Side-chain replacements in a nanobody against phosphoribosylpyrophosphate synthetase

The starting design is a 119-residue nanobody that sits against its target, a phosphoribosylpyrophosphate synthetase sequence from Bacteroidota, using all three CDR loops and part of its framework. All structures here are modeled, so read every effect on binding as a prediction, not a measurement.

Target: MKNYDTLSEAINDLISNGYTYDFNLHQDCIKCASISIEIHPEDFEVDEFYRFEGMSSTDDNSILYAISSKNGIKGLLVDAYGVYSENLNEKMIQKLKMKH

Starting design: QVQLQESGGGLVQAGGSLRLSCAASGITVRGKVMAWYRQTPGKQRERIAIIFPNGSADYVDSVKGRFTISRDDAKNTMYLQMNSLIPEDTAVYYCNLHVEVNRISIEFWGRGTQVTVSS

This is the structural model for those sequences.
């Protein structure tokens, strides 16, 4: 597990390691808008994750996921801590929570 | 300089087959997402098939079962096998290569190849 000082540092390093797609979190899947696909929990794995915590604001709290899909694309998902947990279905929670 | 060159288009009778090729130069296709689009005059360009780095593919309903997208990464080339052609398949067919760089989406396009299906 690498140690990064900032979210930007982690993103830049992971991009250099092939995580070049940008994923968005949804209730039952992740989506890649640039190629208009969605990837369900059974079709992706979380390879690495990192937490970044701010001093006084929830806007500074985030989790960065490095994700590989079965179809062979790799990308990043940034999740503001706690914002999406109430909206995720059980399979998504289990897939992402196991890596916390 | 990145170039995508389509070939294999032409005139064919309904029920016939064509195989389109897209040869890439200036960029390696291995590990990248590629797609075929088509466009008829006065309409927006539509994606009809997409192929992923592992060779898996997805299709719009109108071509599913008749068209097959494939890739040969060693030849730096993508293909579209088009079977059971109908006049509604008449269009300019475009090769597309998608690249994500630092969270910025970059697309490369070929010049297109005309496919005309006569009744």
């Amino acid at each position: 597990m690498k140690n990064y000082d900032t979210l930007s540092e982690a993103i830049n390093d992971l991009i250099s390691n092939g995580y070049t797609y940008d994923f968005n979190l949804h209730q039952d899947c992740i989506k890649c808008a640039s190629i208009s696909i969605e990837i369900h929990p059974e079709d992706f794995e979380v390879d690495e994750f990192y937490r970044f915590e701010g001093m006084s604001s929830t806007d500074d709290n985030s989790i960065l996921y490095a994700i590989s899909s079965k179809n062979g694309i790799k990308g990043l998902l940034v999740d503001a801590y706690g914002v999406y947990s109430e909206n995720l279905n059980e399979k998504m929670i289990q897939k992402l929570k196991m890596k916390h | 300089q990145v170039q995508l060159q389509e070939s294999g288009g032409g005139l064919v009778q309904a029920g016939g087959s064509l195989r389109l090729s897209c040869a890439a130069s200036g960029i390696t296709v291995r590990g990248k997402v590629m797609a075929w689009y088509r466009q008829t005059p006065g309409k927006q360009r539509e994606r009809i098939a997409i192929i992923f780095p592992n060779g898996s593919a997805d299709y719009v309903d109108s071509v599913k079962g008749r068209f097959t997208i494939s890739r040969d990464d060693a030849k730096n080339t993508m293909y579209l096998q088009m079977n059971s052609l109908i006049p509604e398949d008449t269009a300019v067919y475009y090769c597309n290569l998608h690249v994500e760089v630092n969270r910025i989406s970059i697309e490369f396009w070929g010049r297109g190849t005309q496919v005309t299906v006569s009744s």

Numbering runs sequentially along each chain and follows no antibody scheme. In CDR1, Val33 rests against the target's Ile35, whose backbone takes a hydrogen bond from framework Arg47. In CDR2, Phe52 lies against the target's Ile37 and Asn71, Pro53 meets its Ile73, and Asn54 hydrogen-bonds to its backbone at Lys70 and Asn71. In CDR3, His98 contacts the target's Tyr21, Ser34 and Ile35, Glu100 contacts its Thr20 and Tyr21, and both hydrogen-bond to its Ser34. Arg103 reaches a target helix at Ile15.

Each step makes replacements in the nanobody and compares the result with the baseline, the best design so far.

Is threonine in place of Ser56 predicted to be deleterious to binding? No, it is neutral. Ser56, in CDR2, only grazes the target's Asn71, and threonine keeps the hydroxyl while adding a methyl group. The variant cannot be placed reliably on the target, so its contacts are unknown. The starting design remains the baseline.

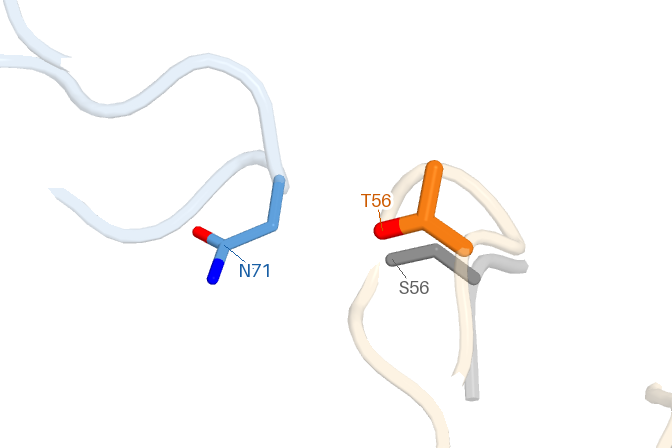
Threonine in place of Ser56 beside target Asn71, with the old side chain gray, the new one orange and target residues blue. Each close-up shows one of several predicted models, with close polar atoms joined by dashes; the description keeps to bonds found in a majority of the models.

Any predicted binding penalty from serine in place of Ile50? Yes, a penalty. Ile50, in CDR2, makes only light contact with the target's Ile35, and the serine variant has no dependable pose. A small polar residue may remove hydrophobic support for that patch or for the nanobody's own neighboring side chains. Ile50 stays.

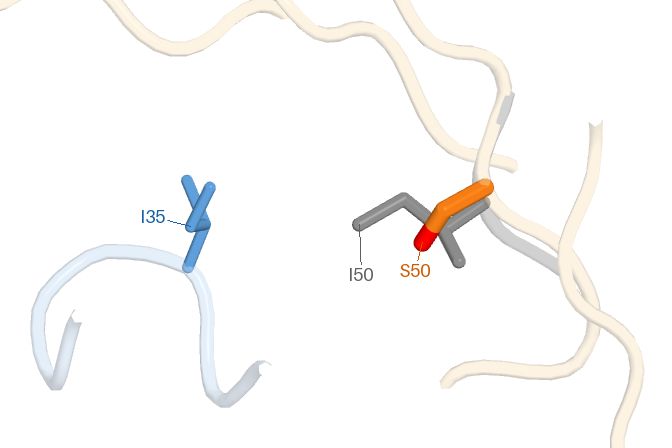
Serine in place of Ile50, with target Ile35.

Which label fits leucine in place of His98: beneficial, detrimental or neutral? Detrimental, by prediction. His98 lies against the target's Tyr21, Ser34 and Ile35 and hydrogen-bonds to Ser34. The variant's placement is uncertain, but leucine has neither a flat ring nor polar atoms, and this partly aromatic, partly polar site plausibly suits both. His98 is kept.

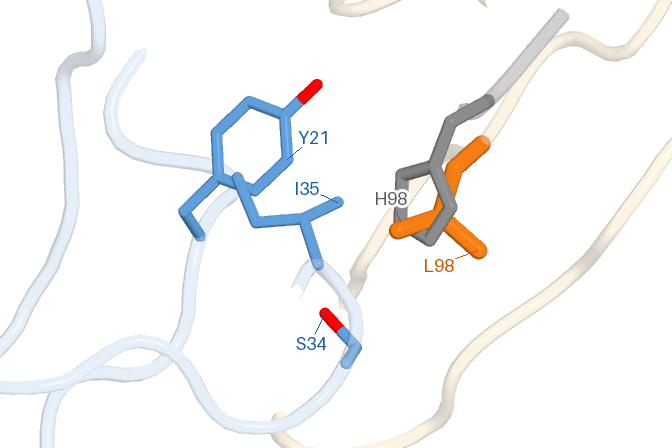
Leucine in place of His98, with target Tyr21, Ser34 and Ile35.

Is the variant with lysine in place of Pro53 and aspartate in place of His98 an upgrade or a downgrade for binding? A predicted downgrade. Pro53 meets the target's Ile73, and His98 spans its Tyr21, Ser34 and Ile35. No trustworthy pose emerges for the variant. Both replacements bring charge toward hydrophobic side chains, so either could be responsible, and neither is kept.

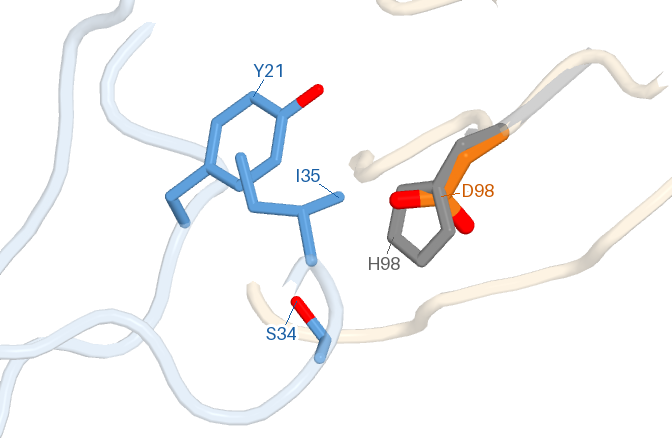
Aspartate in place of His98, with target Tyr21, Ser34 and Ile35 and the variant laid onto the earlier design's pose.

Is tyrosine in place of Arg103 tolerated without loss of affinity? Yes, with predicted affinity about unchanged. Arg103 contacts the target's Ile15, while the tyrosine also spreads over its Thr20, Tyr21, Asp22 and Leu76. An aromatic ring can cover such a mixed surface, yet the broader contact brings no clear gain. The baseline keeps Arg103.

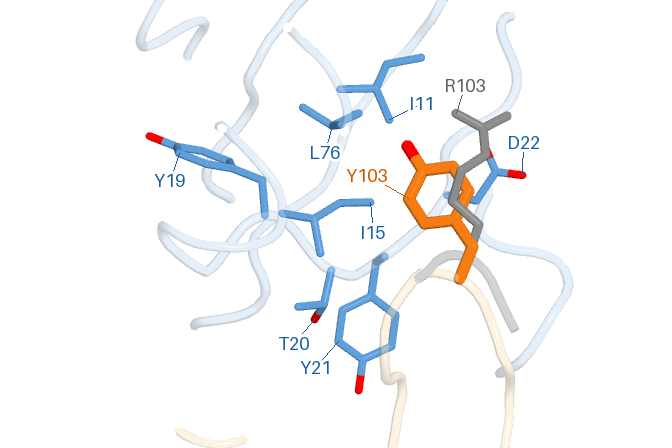
Tyrosine in place of Arg103, with target residues including Ile15, Thr20, Tyr21, Asp22 and Leu76.

Is glutamine in place of Phe52 expected to be deleterious to binding? Yes, deleterious. The phenyl ring lies against the target's Ile37, on a strand, and its Asn71, in a loop. Modeling does not settle where the glutamine variant sits, but a flexible amide is probably a poor substitute for the ring in this binding arrangement. Phe52 stays.

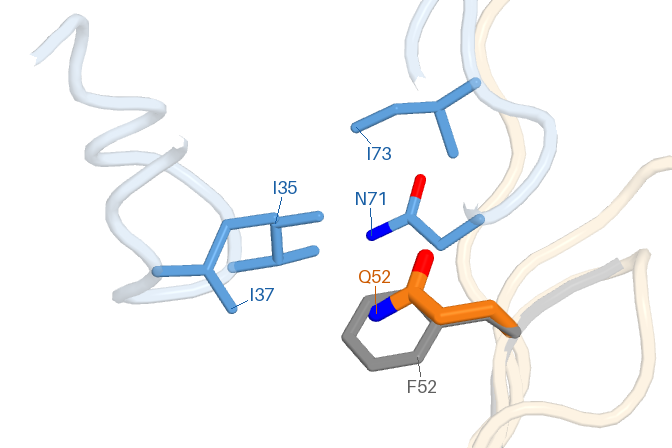
Glutamine in place of Phe52, with target Ile35, Ile37, Asn71 and Ile73 and the variant laid onto the earlier design's pose.

Any predicted binding penalty from proline in place of Ser56? None, and no bonus either. Where serine brushes the target's Asn71, the proline ring rests against it more fully. With threonine also neutral, position 56 looks like a permissive edge of the interface. The baseline is unchanged.

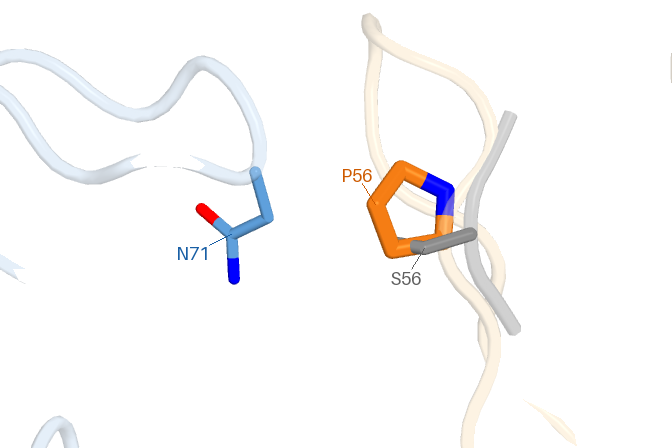
Proline in place of Ser56, with target Asn71.

Is arginine in place of Ser105 beneficial, detrimental or neutral? The prediction is detrimental. Ser105, in CDR3, sits just within reach of the target's Ser34, and the arginine variant lacks a reliable pose. A long, charged side chain may crowd the spot where His98 and Glu100 make their hydrogen bonds. Ser105 is retained.

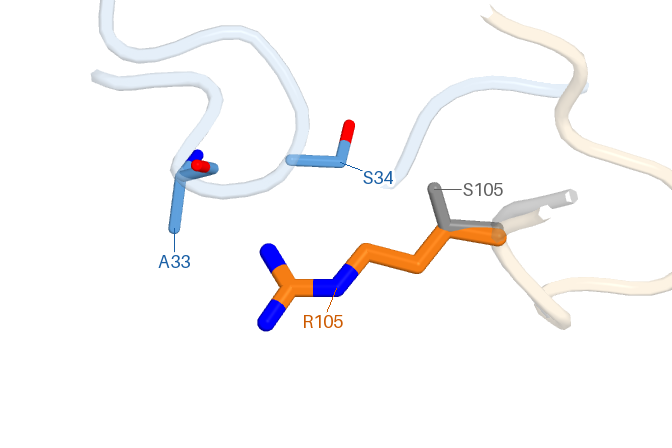
Arginine in place of Ser105, with target Ala33 and Ser34.

For binding, is asparagine in place of Arg103 an upgrade or a downgrade? Neither; it is a predicted sideways move. Arginine's contact with the target's Ile15 gives way to glancing contacts with its Ile15, Thr20, Tyr21 and Asp22. Since tyrosine fares similarly, arginine's length and positive charge seem dispensable. The baseline stays as it is.

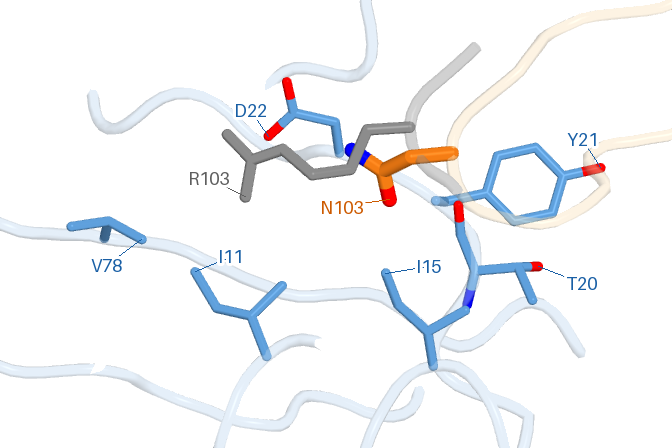
Asparagine in place of Arg103, with target residues including Ile15, Thr20, Tyr21 and Asp22.

Is aspartate in place of Glu107 tolerated without loss of affinity? Yes, and predicted affinity even improves. The replacement keeps the negative charge and shortens this CDR3 side chain by one methylene. Neither residue holds a steady contact with the target, so contacts do not explain the gain, though an effect on loop shape is possible. The design with Asp107 becomes the baseline.

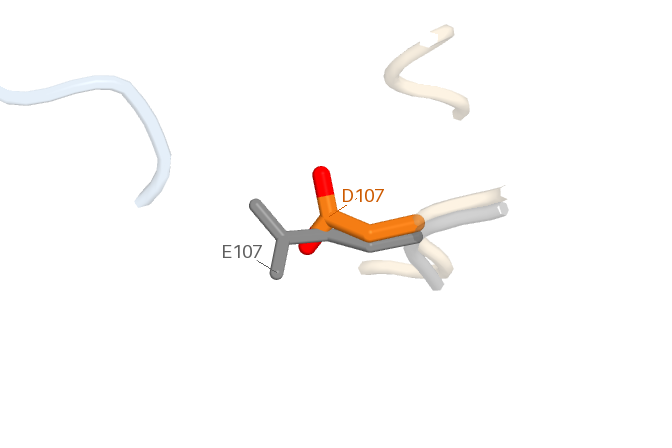
Aspartate in place of Glu107, with no target residue close enough to be drawn.

Are asparagine in place of Phe52 and phenylalanine in place of Asn102 together deleterious to binding? Yes, severely so in the prediction. The pair removes the ring lying against the target's Ile37 and Asn71 and adds one in CDR3, where Asn102 only skims the target's Ile15. The variant cannot be positioned with any certainty. The loss echoes the result with glutamine at 52, but the two replacements cannot be separated, and both are dropped.

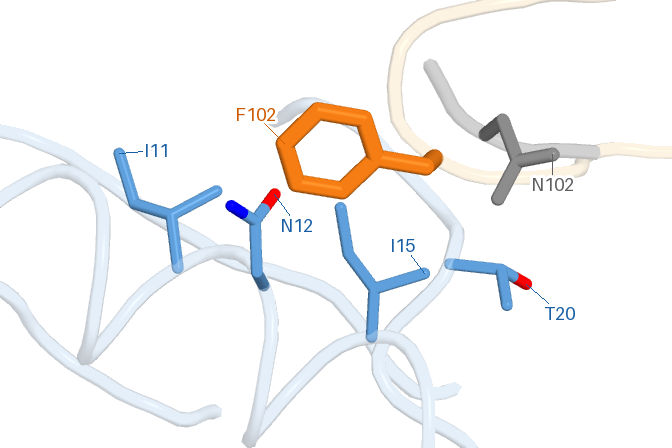
Phenylalanine in place of Asn102, with target Ile11, Asn12, Ile15 and Thr20 and the variant laid onto the earlier design's pose.

Any predicted binding penalty from tyrosine in place of Glu100? Yes, a large one. Glu100 runs along the target's Thr20 and Tyr21 and hydrogen-bonds to its Ser34. The tyrosine variant finds no convincing pose. A bulky, rigid phenol probably cannot reproduce the fit of a slender side chain tipped with a carboxylate. Glu100 stays.

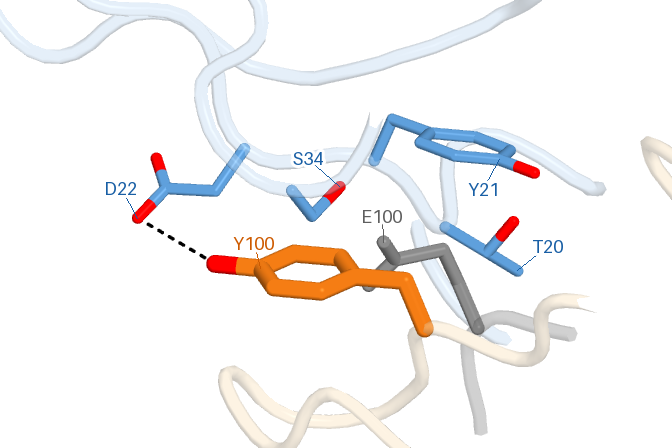
Tyrosine in place of Glu100, with target Thr20, Tyr21, Asp22 and Ser34.

Which label suits serine in place of Phe52: beneficial, detrimental or neutral? Neutral, as computed. The ring's contacts with the target's Ile37 and Asn71 disappear, serine makes no lasting contact, and the nanobody adopts a different pose. The even result therefore describes another way of sitting on the target and does not show that the original one can spare the ring. The baseline keeps Phe52.

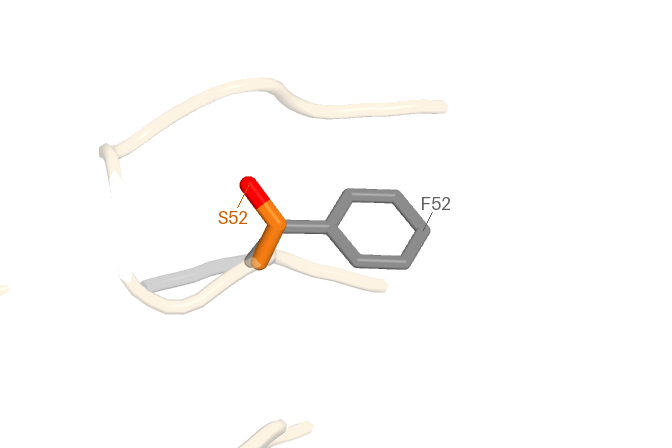
Serine in place of Phe52, with the old binder laid onto the new pose and no target residue close enough to be drawn.

Is tryptophan in place of Phe52 an upgrade or a downgrade for binding? A downgrade is predicted. The larger ring keeps the contacts with the target's Ile37 and Asn71 and adds its Ile35 and Ile73. Elsewhere, however, Val33 loses contact with the target's Ile35, and His98 loses its hydrogen bond to the target's Ser34. The extra bulk seems to gain local contact at the expense of the surrounding fit, and the replacement is set aside.

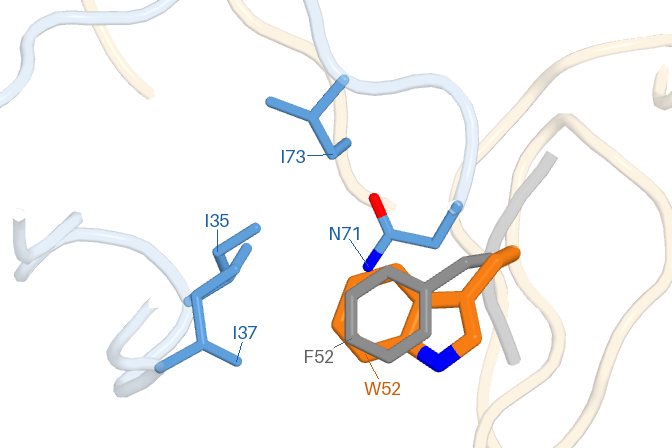
Tryptophan in place of Phe52, with target Ile35, Ile37, Asn71 and Ile73.

Is aspartate in place of Asn102 tolerated without loss of affinity? Yes, and affinity is predicted to rise. Asparagine brushes the target's Ile15, whereas aspartate, similar in size but negatively charged, has no persistent target contact. The contacts offer no explanation for the improvement. Asp102 joins Asp107 in the new baseline.

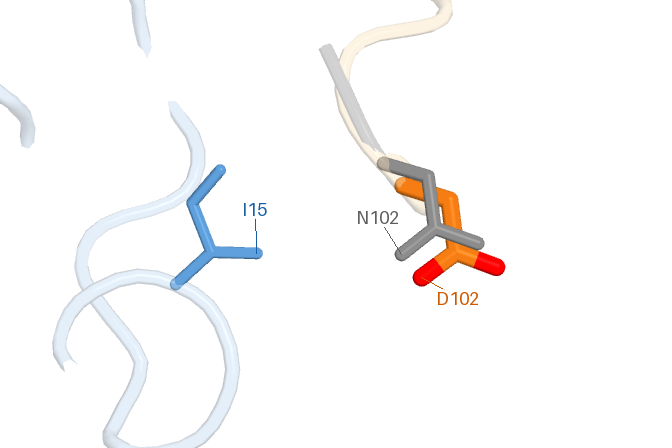
Aspartate in place of Asn102, with target Ile15.

Are threonine in place of Val33 and glycine in place of Phe52 together deleterious to binding? Yes, the predicted loss is large. Val33 rests on the target's Ile35 and Phe52 on its Ile37 and Asn71, and the variant has no credible pose. Threonine trades a methyl group for a hydroxyl, and glycine removes the ring altogether. Both thin the hydrophobic face, though their shares of the loss are unknown. Neither is carried forward.

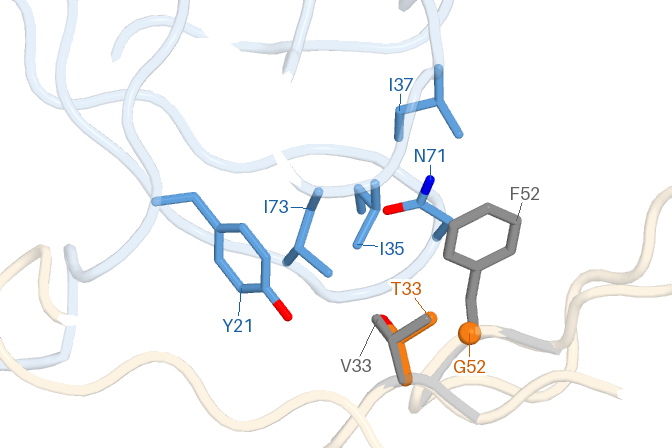
Glycine in place of Phe52 and threonine in place of Val33, with target Tyr21, Ile35, Ile37, Asn71 and Ile73 and the variant laid onto the earlier design's pose.

Any predicted binding penalty from asparagine in place of His98? Yes, a heavy penalty. In this baseline His98 still lies against the target's Tyr21, Ser34 and Ile35, though without the hydrogen bond to Ser34. Asparagine keeps only the Ile35 contact. Since nonpolar leucine and polar asparagine both lose ground, the ring's shape and reach probably matter more than polarity alone. His98 remains.

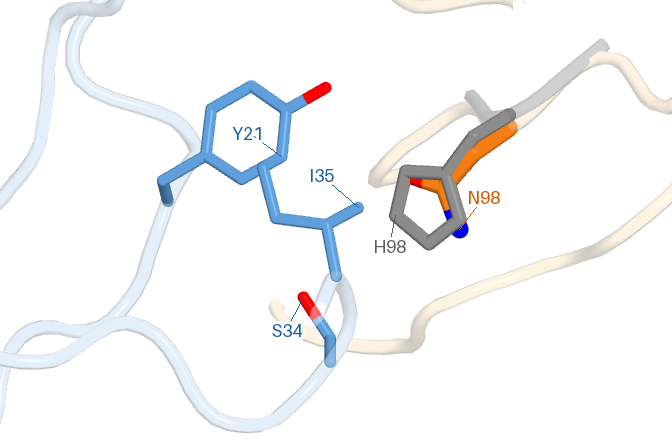
Asparagine in place of His98, with target Tyr21, Ser34 and Ile35.

Is valine in place of Ile50, combined with tyrosine in place of Phe52, beneficial, detrimental or neutral? Strongly detrimental, according to the prediction. Ile50 lightly touches the target's Ile35 and Ile37, next to where Phe52 meets its Ile37 and Asn71. The variant's pose is unresolved. Losing a methylene at one position and gaining a hydroxyl at the other looks conservative, which suggests a closely fitted patch, but neither replacement can be singled out. The baseline holds.

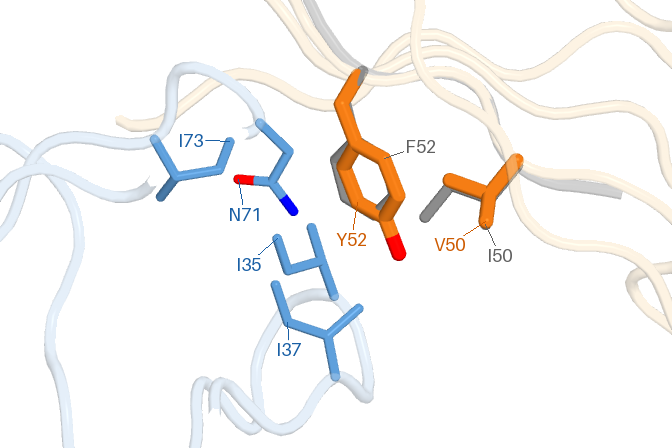
Tyrosine in place of Phe52 and valine in place of Ile50, with target Ile35, Ile37, Asn71 and Ile73.

Is the variant with aspartate in place of Gly55 and tyrosine in place of Arg103 an upgrade or a downgrade for binding? A predicted upgrade. Position 55, in CDR2, has no steady target contact before or after. Tyr103 keeps the contact with the target's Ile15 and adds a hydrogen bond to its Asn12, pairing a nonpolar ring with a polar partner on the same helix. Phe52 also gains contact with the target's Ile73. Tyrosine alone is neutral on the starting design, and Asp55 is not tested alone, so the credit belongs to the pair in this background. Both are carried forward.

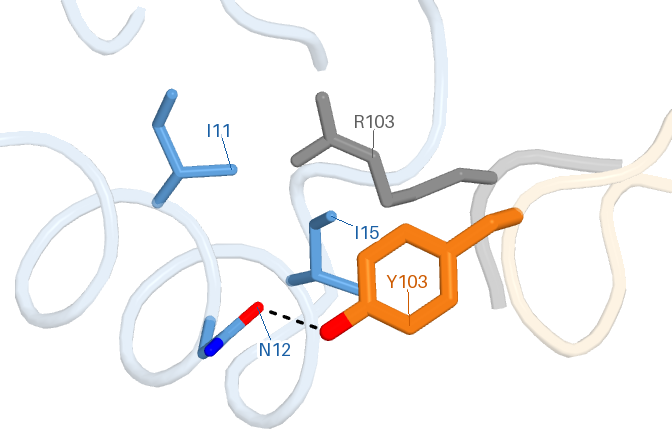
Tyrosine in place of Arg103, with target Ile11, Asn12 and Ile15.

This variant is the best design overall, carrying Asp55, Asp102, Tyr103 and Asp107. It is predicted to bind far better than the starting design, and its interface is modeled with confidence.

Final design: QVQLQESGGGLVQAGGSLRLSCAASGITVRGKVMAWYRQTPGKQRERIAIIFPNDSADYVDSVKGRFTISRDDAKNTMYLQMNSLIPEDTAVYYCNLHVEVDYISIDFWGRGTQVTVSS

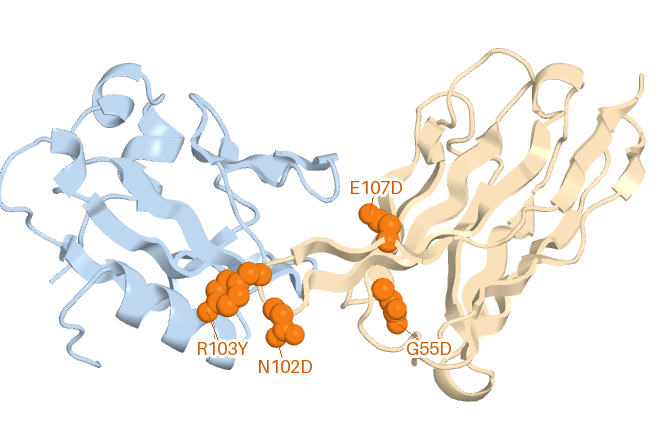
The whole final complex, with the target pale blue, the binder pale orange and the side chains that differ from the start as orange spheres.

For this target, the predictions favor a closely fitted hydrophobic face over its Ile35, Ile37 and Ile73, supplied by the nanobody's Val33, Phe52 and Pro53, with Ile50 alongside. Phenylalanine suits position 52 best among the residues tried in this pose. Polar anchors border that face: Arg47 hydrogen-bonds to the target's backbone at Ile35 and Ser36, and Asn54 at Lys70 and Asn71, though neither anchor is tested by replacement.

At the target's Thr20, Tyr21 and Ser34, the predictions favor histidine's compact ring at 98 and glutamate's slender, hydrogen-bonding side chain at 100. Position 103 is more forgiving, and tyrosine there can engage the target's Asn12 and Ile15. Position 56 accepts threonine or proline without gain. Aspartate is favored at 102 and 107, and at 55 together with Tyr103, for reasons that direct contacts do not reveal.

The predictions argue against serine at 50, glutamine or tryptophan at 52, any of the tested substitutes for His98, tyrosine at 100 and arginine at 105. They also caution against judging a replacement by how much of the target it touches, since a side chain can cover more surface while the design as a whole gains nothing or loses ground.